Sequence changes in a minibinder against a Xanthomonas citri SinR family protein

Target, the SinR family protein (possibly a single domain of it): MSGFIVSYDLHAQGQNYPCITGKLKELGAWHMQQSVWLVQSDLTATQLRDHLIGCLASNDKLFVAKMTSAAWKTMGQEADKWIKSIIT

Starting binder: QSKRKLLIITGLDNDGKPFRFTVSAGKVKRDGKLPLSPKIEAKLIALVKEYEALGKATPEMNKEAWDIADEIAAEHFLKNPPKLQVDFVEQ

Predicted starting complex, target first:
């Protein structure tokens, strides 16, 4: 099980937001910032991207990265617990 | 004994001014001019009671808090993007 950071830029209004946020919710992801989520998964980064990319239009952006180290400022204490739990 | 639990929702109103709702102990503290409907206030209080009782915030609670923040934005026709943020905090 690996920890991932998922970030997106959605440019079109409509079905893209409920589609991608719904899939992230089904994965048990932590919604950390407006367009940034943390995910624990047995998938590879490529597989996780492929799972999410179907929600996106051609001008939308998606970034998926496995986390091995992280540092942050002021994320709220519950998010701090989540970040720490998925890095180790 | 146990740490105080807070839910904090922030954003920008249509004049570009910050608003802040701090939810704890059955109450909502409001900073800024954005009003809060009784329906949404009740949802926030109920969610924080769940957080207080469990002692931690689950991904499901966090998703619900973000859904409520979106509901606040929709109810007040906040401009896109409203710069919303949701934080579960211990003190």
């Amino acid at each position: 099980m690996s920890g991932f950071i998922v970030s997106y830029d959605l440019h079109a209004q409509g079905q893209n937001y409920p589609c991608i946020t719904g899939k992230l919710k089904e994965l048990g992801a932590w919604h950390m910032q407006q367009s940034v989520w943390l995910v624990q998964s047995d998938l590879t980064a490529t597989q996780l991207r492929d799972h999410l990319i179907g929600c996106l239009a051609s001008n939308d952006k998606l970034f998926v990265a496995k986390m091995t180290s992280a540092a942050w400022k002021t994320m709220g204490q519950e998010a701090d617990k989540w970040i720490k739990s998925i890095i180790t | 004994q146990s740490k105080r639990k807070l839910l904090i929702i922030t954003g920008l109103d249509n004049d570009g001014k910050p608003f802040r709702f701090t939810v704890s102990a059955g109450k909502v503290k409001r900073d800024g001019k954005l009003p809060l409907s009784p329906k949404i206030e009740a949802k926030l209080i109920a969610l924080v009671k769940e957080y207080e009782a469990l002692g931690k915030a689950t991904p499901e609670m966090n998703k619900e808090a973000w859904d409520i923040a979106d509901e606040i934005a929709a109810e007040h026709f906040l401009k896109n993007p409203p710069k919303l943020q949701v934080d579960f905090v211990e003190q």

All structures and outcomes here are computed, not measured, with each change judged by how a model rates the predicted interface.

Design 1. The binder changes are K63->W/D87->H. K63, in helix 2, rests against target K25, and D87, in strand 4, only grazes target M75. The design is a far better predicted binder than the start and becomes the baseline. W63 keeps the K25 contact, reaches target G28 and W37, and hydrogen-bonds to the backbone of target A29. H87 settles against M75, while binder Q85 loses a hydrogen bond to the target M32 backbone. Tryptophan plausibly helps by replacing a positive charge beside K25 with a broad ring and an NH donor, though the two changes are not separated here.

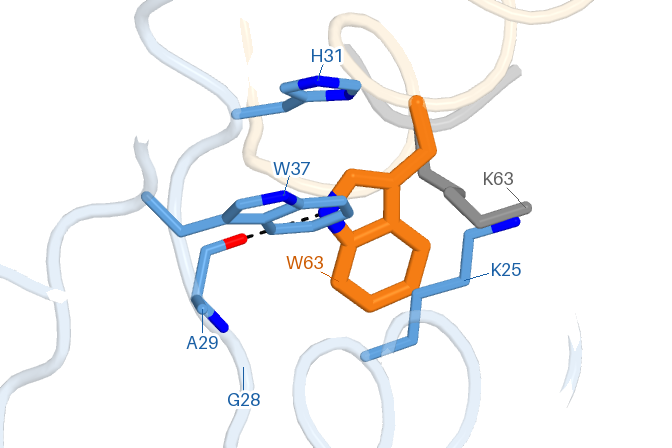
K63->W beside target K25, G28, A29, H31 and W37, with the old side chain gray, the new one orange and target residues blue. These views use one predicted model apiece and draw its polar contacts as dashes; only those that persist from model to model count as bonds in the text.

Design 2. Next comes A57->E/H87->Q/E90->L. The loop residue A57 touches target E78 and hydrogen-bonds to it through its own backbone, and H87 lies on target M75. E90, in strand 4, has a salt bridge to target K81 and a backbone hydrogen bond to target Q77. The set is predicted to be severely damaging, and the model cannot place the binder reliably. Likely causes are the new negative charge beside E78 and leucine's inability to pair with K81.

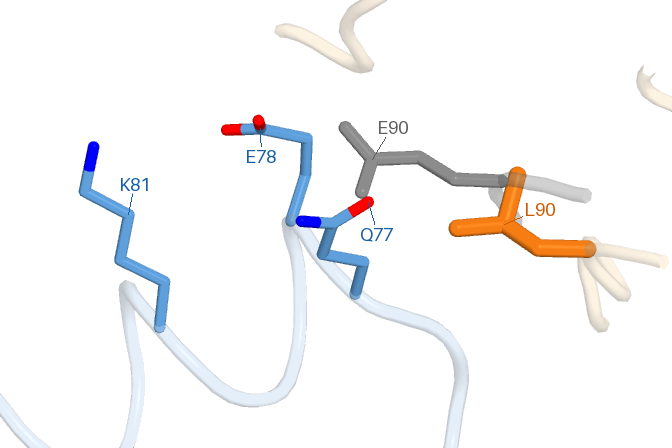
E90->L with target Q77, E78 and K81.

Design 3. In D67->L/H87->N/V89->M, D67 of helix 2 starts out salt-bridged to target K25. On strand 4, H87 contacts target M75 and V89 brushes target G76 and Q77. Binding is predicted to weaken sharply, and no dependable binding mode emerges. Removing the charge partner of K25 is a reasonable suspect, but either strand change could contribute.

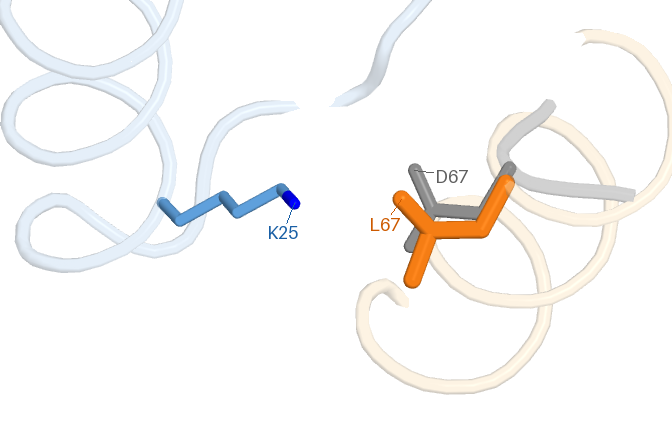
D67->L near target K25, with the variant overlaid on the earlier design's pose.

Design 4. This one carries A25->S/V48->A/H87->D. Binder A25, in a loop, and V48, in helix 1, have no steady contact with the target, while H87 leans on target M75. The design outperforms the baseline in silico and replaces it. S25 and A48 also make no steady contact, and the restored D87 only skims M75. Elsewhere, binder A57 gains contact with target W30, and binder Q85 recovers its bond to the target M32 backbone. Small shifts in fit may be responsible. Since H87 proves dispensable, W63 looks the likelier source of the earlier gain.

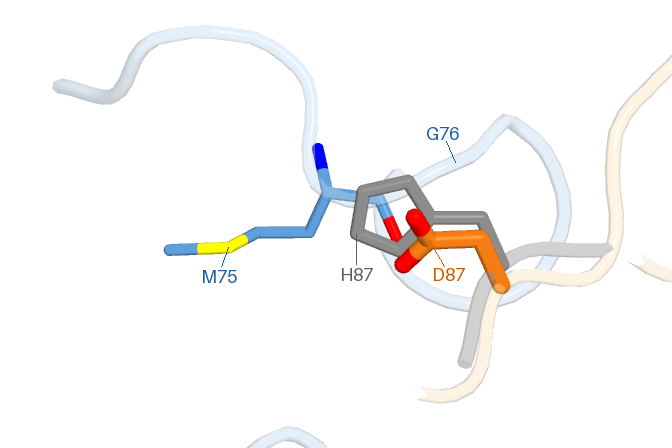
H87->D with target M75 and G76.

Design 5. The changes are P82->I/F88->K. The loop proline P82 has marginal contact with target Q34. F88, in strand 4, sits against target W30 and E78 and forms backbone-to-backbone hydrogen bonds with target Q77 and E78. The pair is predicted to impair binding heavily, leaving the complex too uncertain to read. Lysine could in principle pair with E78, but it lacks a flat ring to lay against W30. Losing the proline may also loosen the loop leading into the strand.

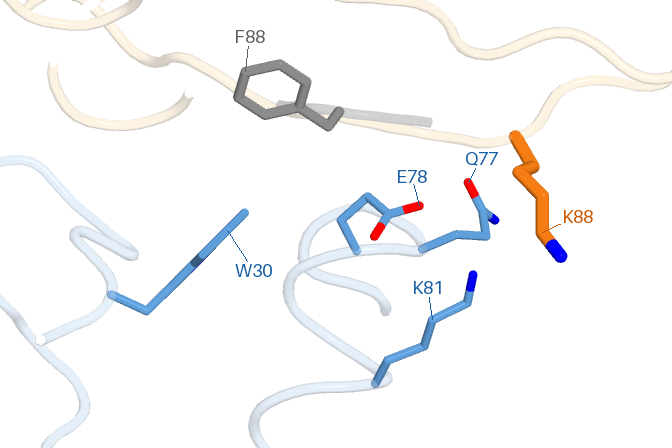
F88->K with target W30, Q77, E78 and K81, superimposed on the earlier design's pose.

Design 6. K56->N/P82->L alters two loop residues, K56 lightly touching target E78 and P82 lightly touching target Q34. This is a much poorer predicted binder. N56 grazes target E78 and K81, and L82 makes fuller contact with Q34, but binder L84 loses its backbone hydrogen bond to Q34. Proline restricts the backbone, so it may hold the loop in shape for that bond. Removing a positive charge near E78 could cost something too.

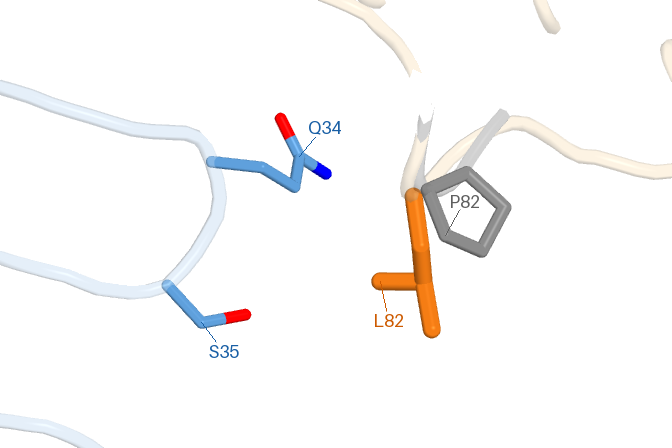
P82->L with target Q34 and S35.

Design 7. Here we have N62->V/P81->F. N62, in helix 2, lies against target W30 and H31 and hydrogen-bonds to the H31 backbone. Binder P81, in a loop, just reaches target Q34. The design underperforms the baseline in silico. V62 retains both contacts but has no polar group for the hydrogen bond, a likely part of the cost, and F81 finds no steady partner. Binder P59 gains target W30 and binder D70 bonds to target Y17. However, binder A57 and F88 slip off W30, and the Q85 bond to target M32 disappears.

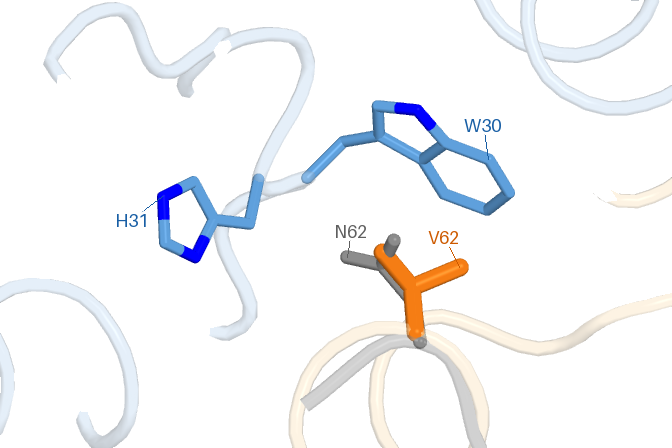
N62->V with target W30 and H31.

Design 8. Three changes come together in A57->W/W63->F/K83->I. A57 sits against target W30 and E78, W63 covers target K25, G28 and W37 while bonding to the A29 backbone, and the loop residue K83 brushes target Q34. They are predicted to be highly damaging, with no trustworthy arrangement of the two chains. Tryptophan may be too large for the space alanine occupies, and phenylalanine has no NH to offer A29.

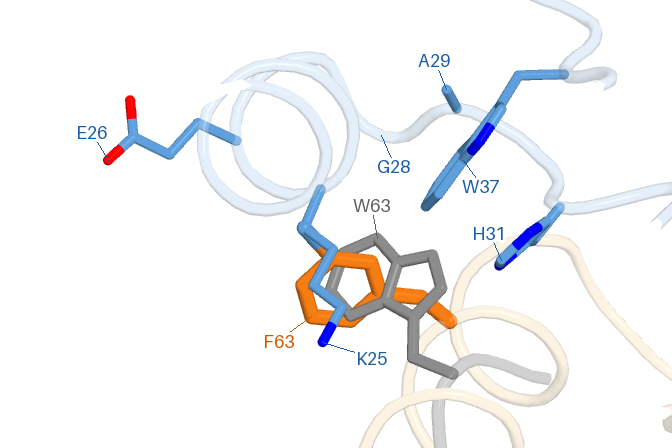
W63->F with target K25, E26, G28, A29, H31 and W37.

Design 9. The set is K56->Y/N62->F/E90->D. In the baseline, K56 grazes target E78, N62 bonds to the target H31 backbone, and E90 engages target Q77 and K81. Predicted binding weakens greatly. Y56 now lies against E78, but F62 keeps only target W30, and D90 merely skims Q77. Aspartate has the same charge as glutamate, so its shorter reach may explain the missing K81 salt bridge. A new bond from binder D70 to target Y17 comes alongside the loss of the A57 and F88 contacts with target W30 and the Q85 bond to target M32.

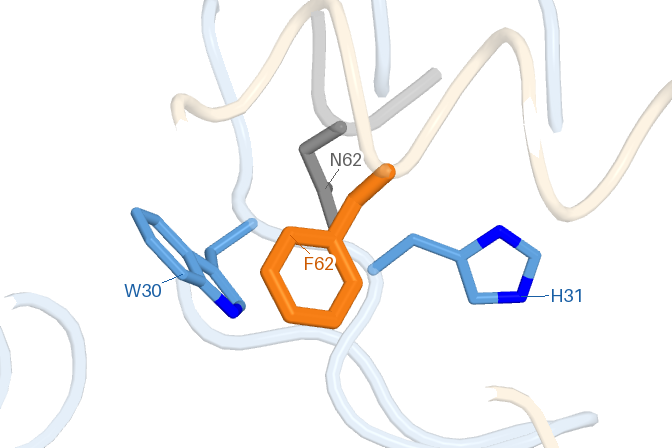
N62->F with target W30 and H31.

Design 10. K83->Y/E90->R replaces K83, which brushes target Q34, and E90, which pairs with target K81 but also sits near the like charge of target E78. The design underperforms in silico by a wide margin. R90 keeps the backbone bond to target Q77 and forms a salt bridge with E78, but now has K81 as a like-charged neighbor. Y83 makes no steady contact. Binder L84 and Q85 lose their bonds to target Q34 and M32, and binder A57 leaves target W30. Either the charge reversal or a disturbed loop could account for the drop.

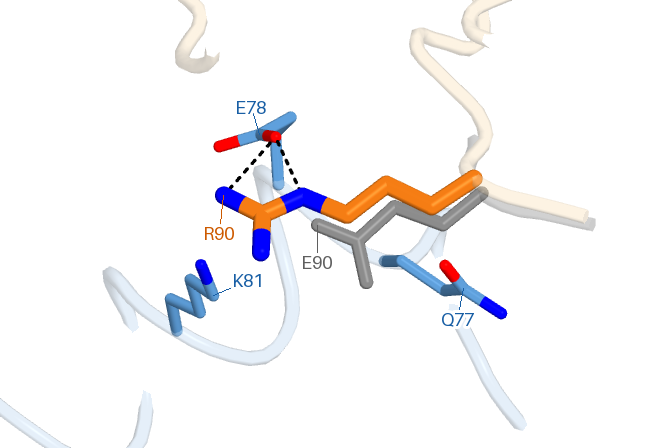
E90->R with target Q77, E78 and K81.

Design 11. Y51->F/F88->Y removes one hydroxyl and adds another. Y51, in helix 1, touches and hydrogen-bonds to target E78, and F88 rests on target W30 and E78. The swap is predicted to impair binding. F51 still touches E78 but cannot hydrogen-bond to it. Y88 keeps its backbone bonds and E78 contact but loses W30, as does binder A57. Binder E90 also loses its salt bridge to target K81 and its close fit against target Q77. The missing hydroxyl probably matters, and the added one may nudge the strand.

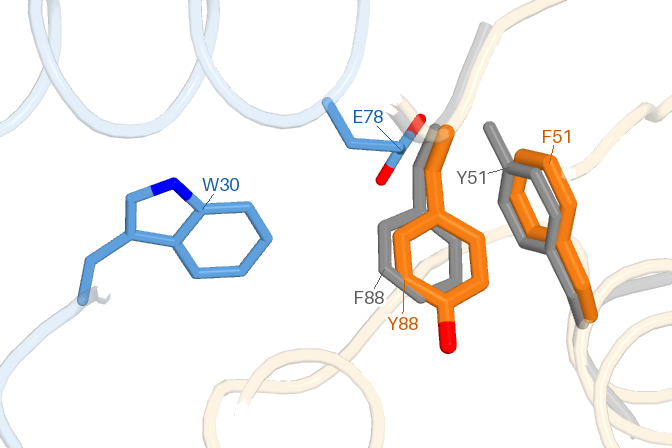
F88->Y and Y51->F with target W30 and E78.

Design 12. The changes are W63->F/P81->I. W63 spans target K25, G28, A29 and W37, while binder P81 just reaches target Q34. The result is a far poorer predicted binder. F63 holds on to K25 and W37 but loses G28 and the A29 hydrogen bond, suggesting that tryptophan's size and NH both count. I81 still only grazes Q34, and binder L84 loses its bond there, so the loop may share the blame. Binder P59 gains target W30 and W82, while binder A57 loses W30 and N62 fits less closely against target H31.

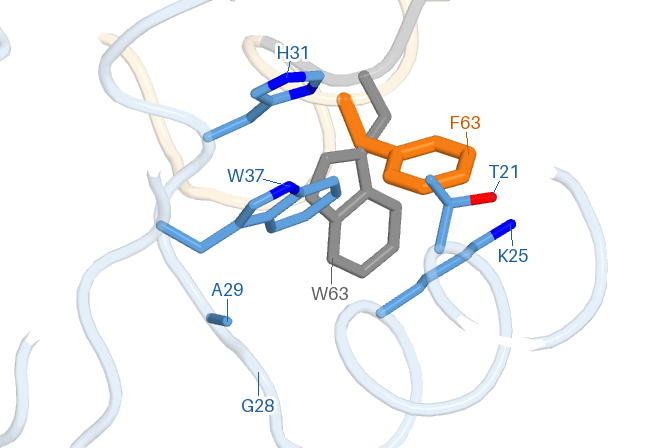
W63->F with target T21, K25, G28, A29, H31 and W37.

Design 13. D31->S/A48->V/F77->I involves binder positions in strand 3, helix 1 and a loop, none in steady contact with the target. Binding is predicted to weaken. The new side chains make no steady contacts either, and the only difference is that binder P59 now touches target W82. The contacts do not explain this result, though an effect on the binder's own fold is possible.

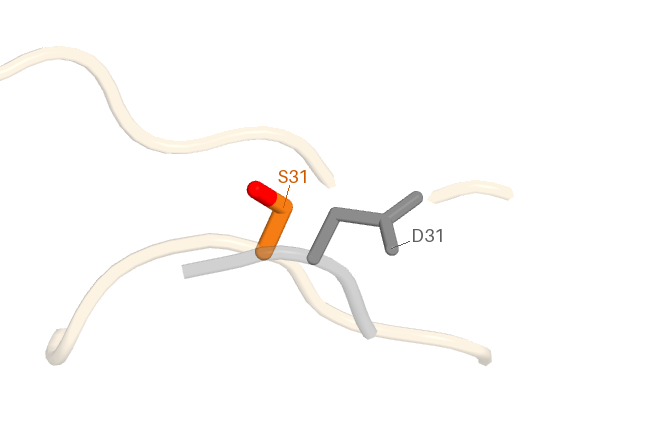
D31->S on the binder, with no target residue close enough to draw.

Design 14. In A57->F/N62->Q, both original residues touch target W30. A57 also meets target E78, and N62 bonds to the target H31 backbone. The combination is predicted to be very damaging, and the binder's placement becomes uncertain. As with glutamate and tryptophan, a larger residue at 57 may crowd the site. Glutamine keeps the amide of N62, but its extra carbon could carry that group past its partner.

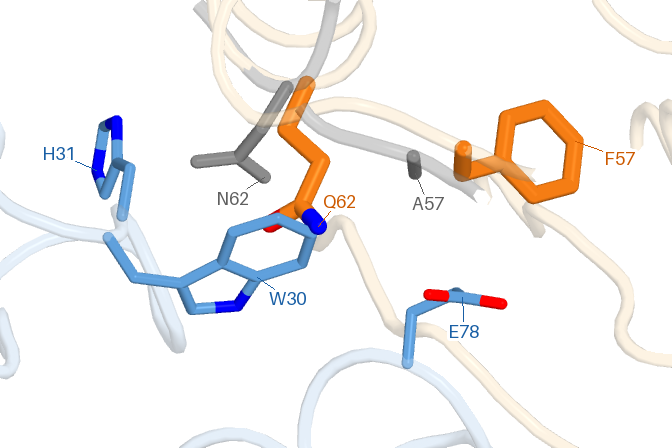
N62->Q and A57->F with target W30, H31 and E78, overlaid on the earlier design's pose.

Design 15. K83->R/L84->G changes neighbors in the loop before strand 4. K83 brushes target Q34, and L84 hydrogen-bonds to it through the backbone. This design strongly underperforms in silico. Neither new residue keeps a steady contact, and binder Q85 loses its bond to target M32. Binder A57 and F88 come off target W30, although P59 gains it. Glycine can make the same backbone bond as leucine, so the loss may reflect a more flexible loop.

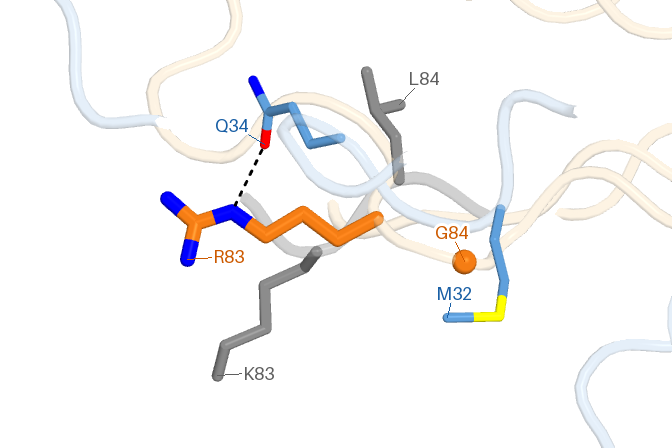
L84->G and K83->R with target M32 and Q34, with the old binder overlaid on the new pose.

Design 16. N62->D/E90->L replaces the asparagine bonded to the target H31 backbone and the glutamate paired with target K81. It is predicted to impair binding severely, and the model settles on no reliable complex. Aspartate resembles asparagine in shape but lacks its NH2, which would matter if the partner is the H31 carbonyl. Leucine cannot form the salt bridge, so both changes are plausible causes.

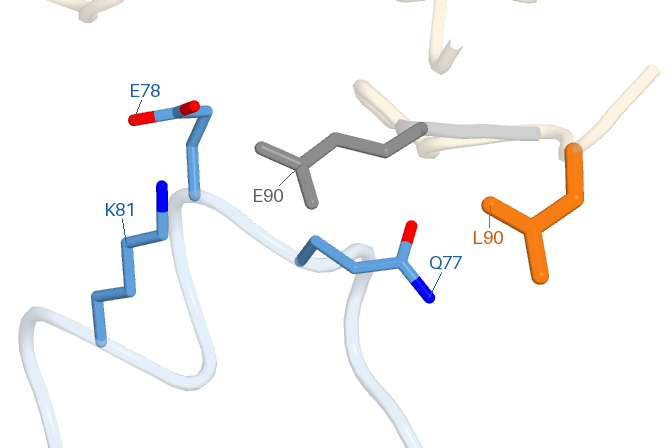
E90->L with target Q77, E78 and K81, superimposed on the earlier design's pose.

The best overall is design 4, a far better predicted binder than the start, with a confidently modelled interface. Its net changes are A25->S/V48->A/K63->W.

Final binder: QSKRKLLIITGLDNDGKPFRFTVSSGKVKRDGKLPLSPKIEAKLIALAKEYEALGKATPEMNWEAWDIADEIAAEHFLKNPPKLQVDFVEQ

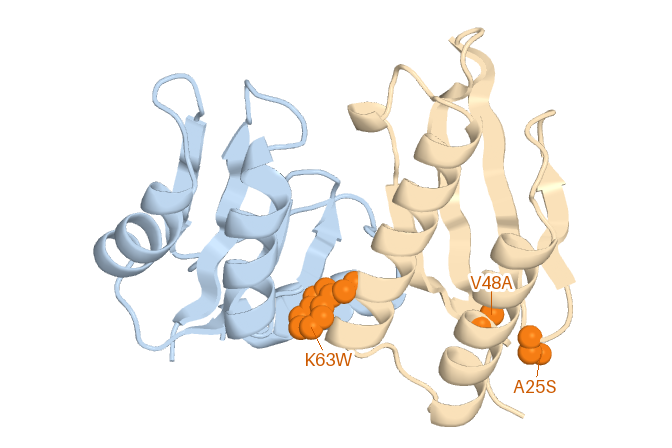
The whole final complex, with the target pale blue, the binder pale orange and side chains that differ from the start as orange spheres.

Every design combines changes, so the preferences at single positions are inferences. On helix 2, the predictions favor large aromatics and hydrogen bonds to the target's backbone. That means tryptophan at 63 for target K25, G28, A29 and W37, and asparagine at 62 for target W30 and H31. Binder W66, never varied, lies along target H31, Q33 and Q34, and an acid at 67 appears useful opposite target K25.

Around target W30 and E78, they favor a tyrosine hydroxyl at 51, a small residue at 57 and phenylalanine at 88, whose backbone pairs with target Q77 and E78. Position 90 seems to need both the charge and the length of glutamate to reach target K81. The binder's loop from 81 to 84 is best left intact, probably because it positions L84 and Q85 for bonds to target Q34 and M32.

The predictions argue against bulk or negative charge at 57, against replacing that loop's prolines or adding glycine to it, and against assuming that similar side chains are interchangeable at 62, 63 or 90.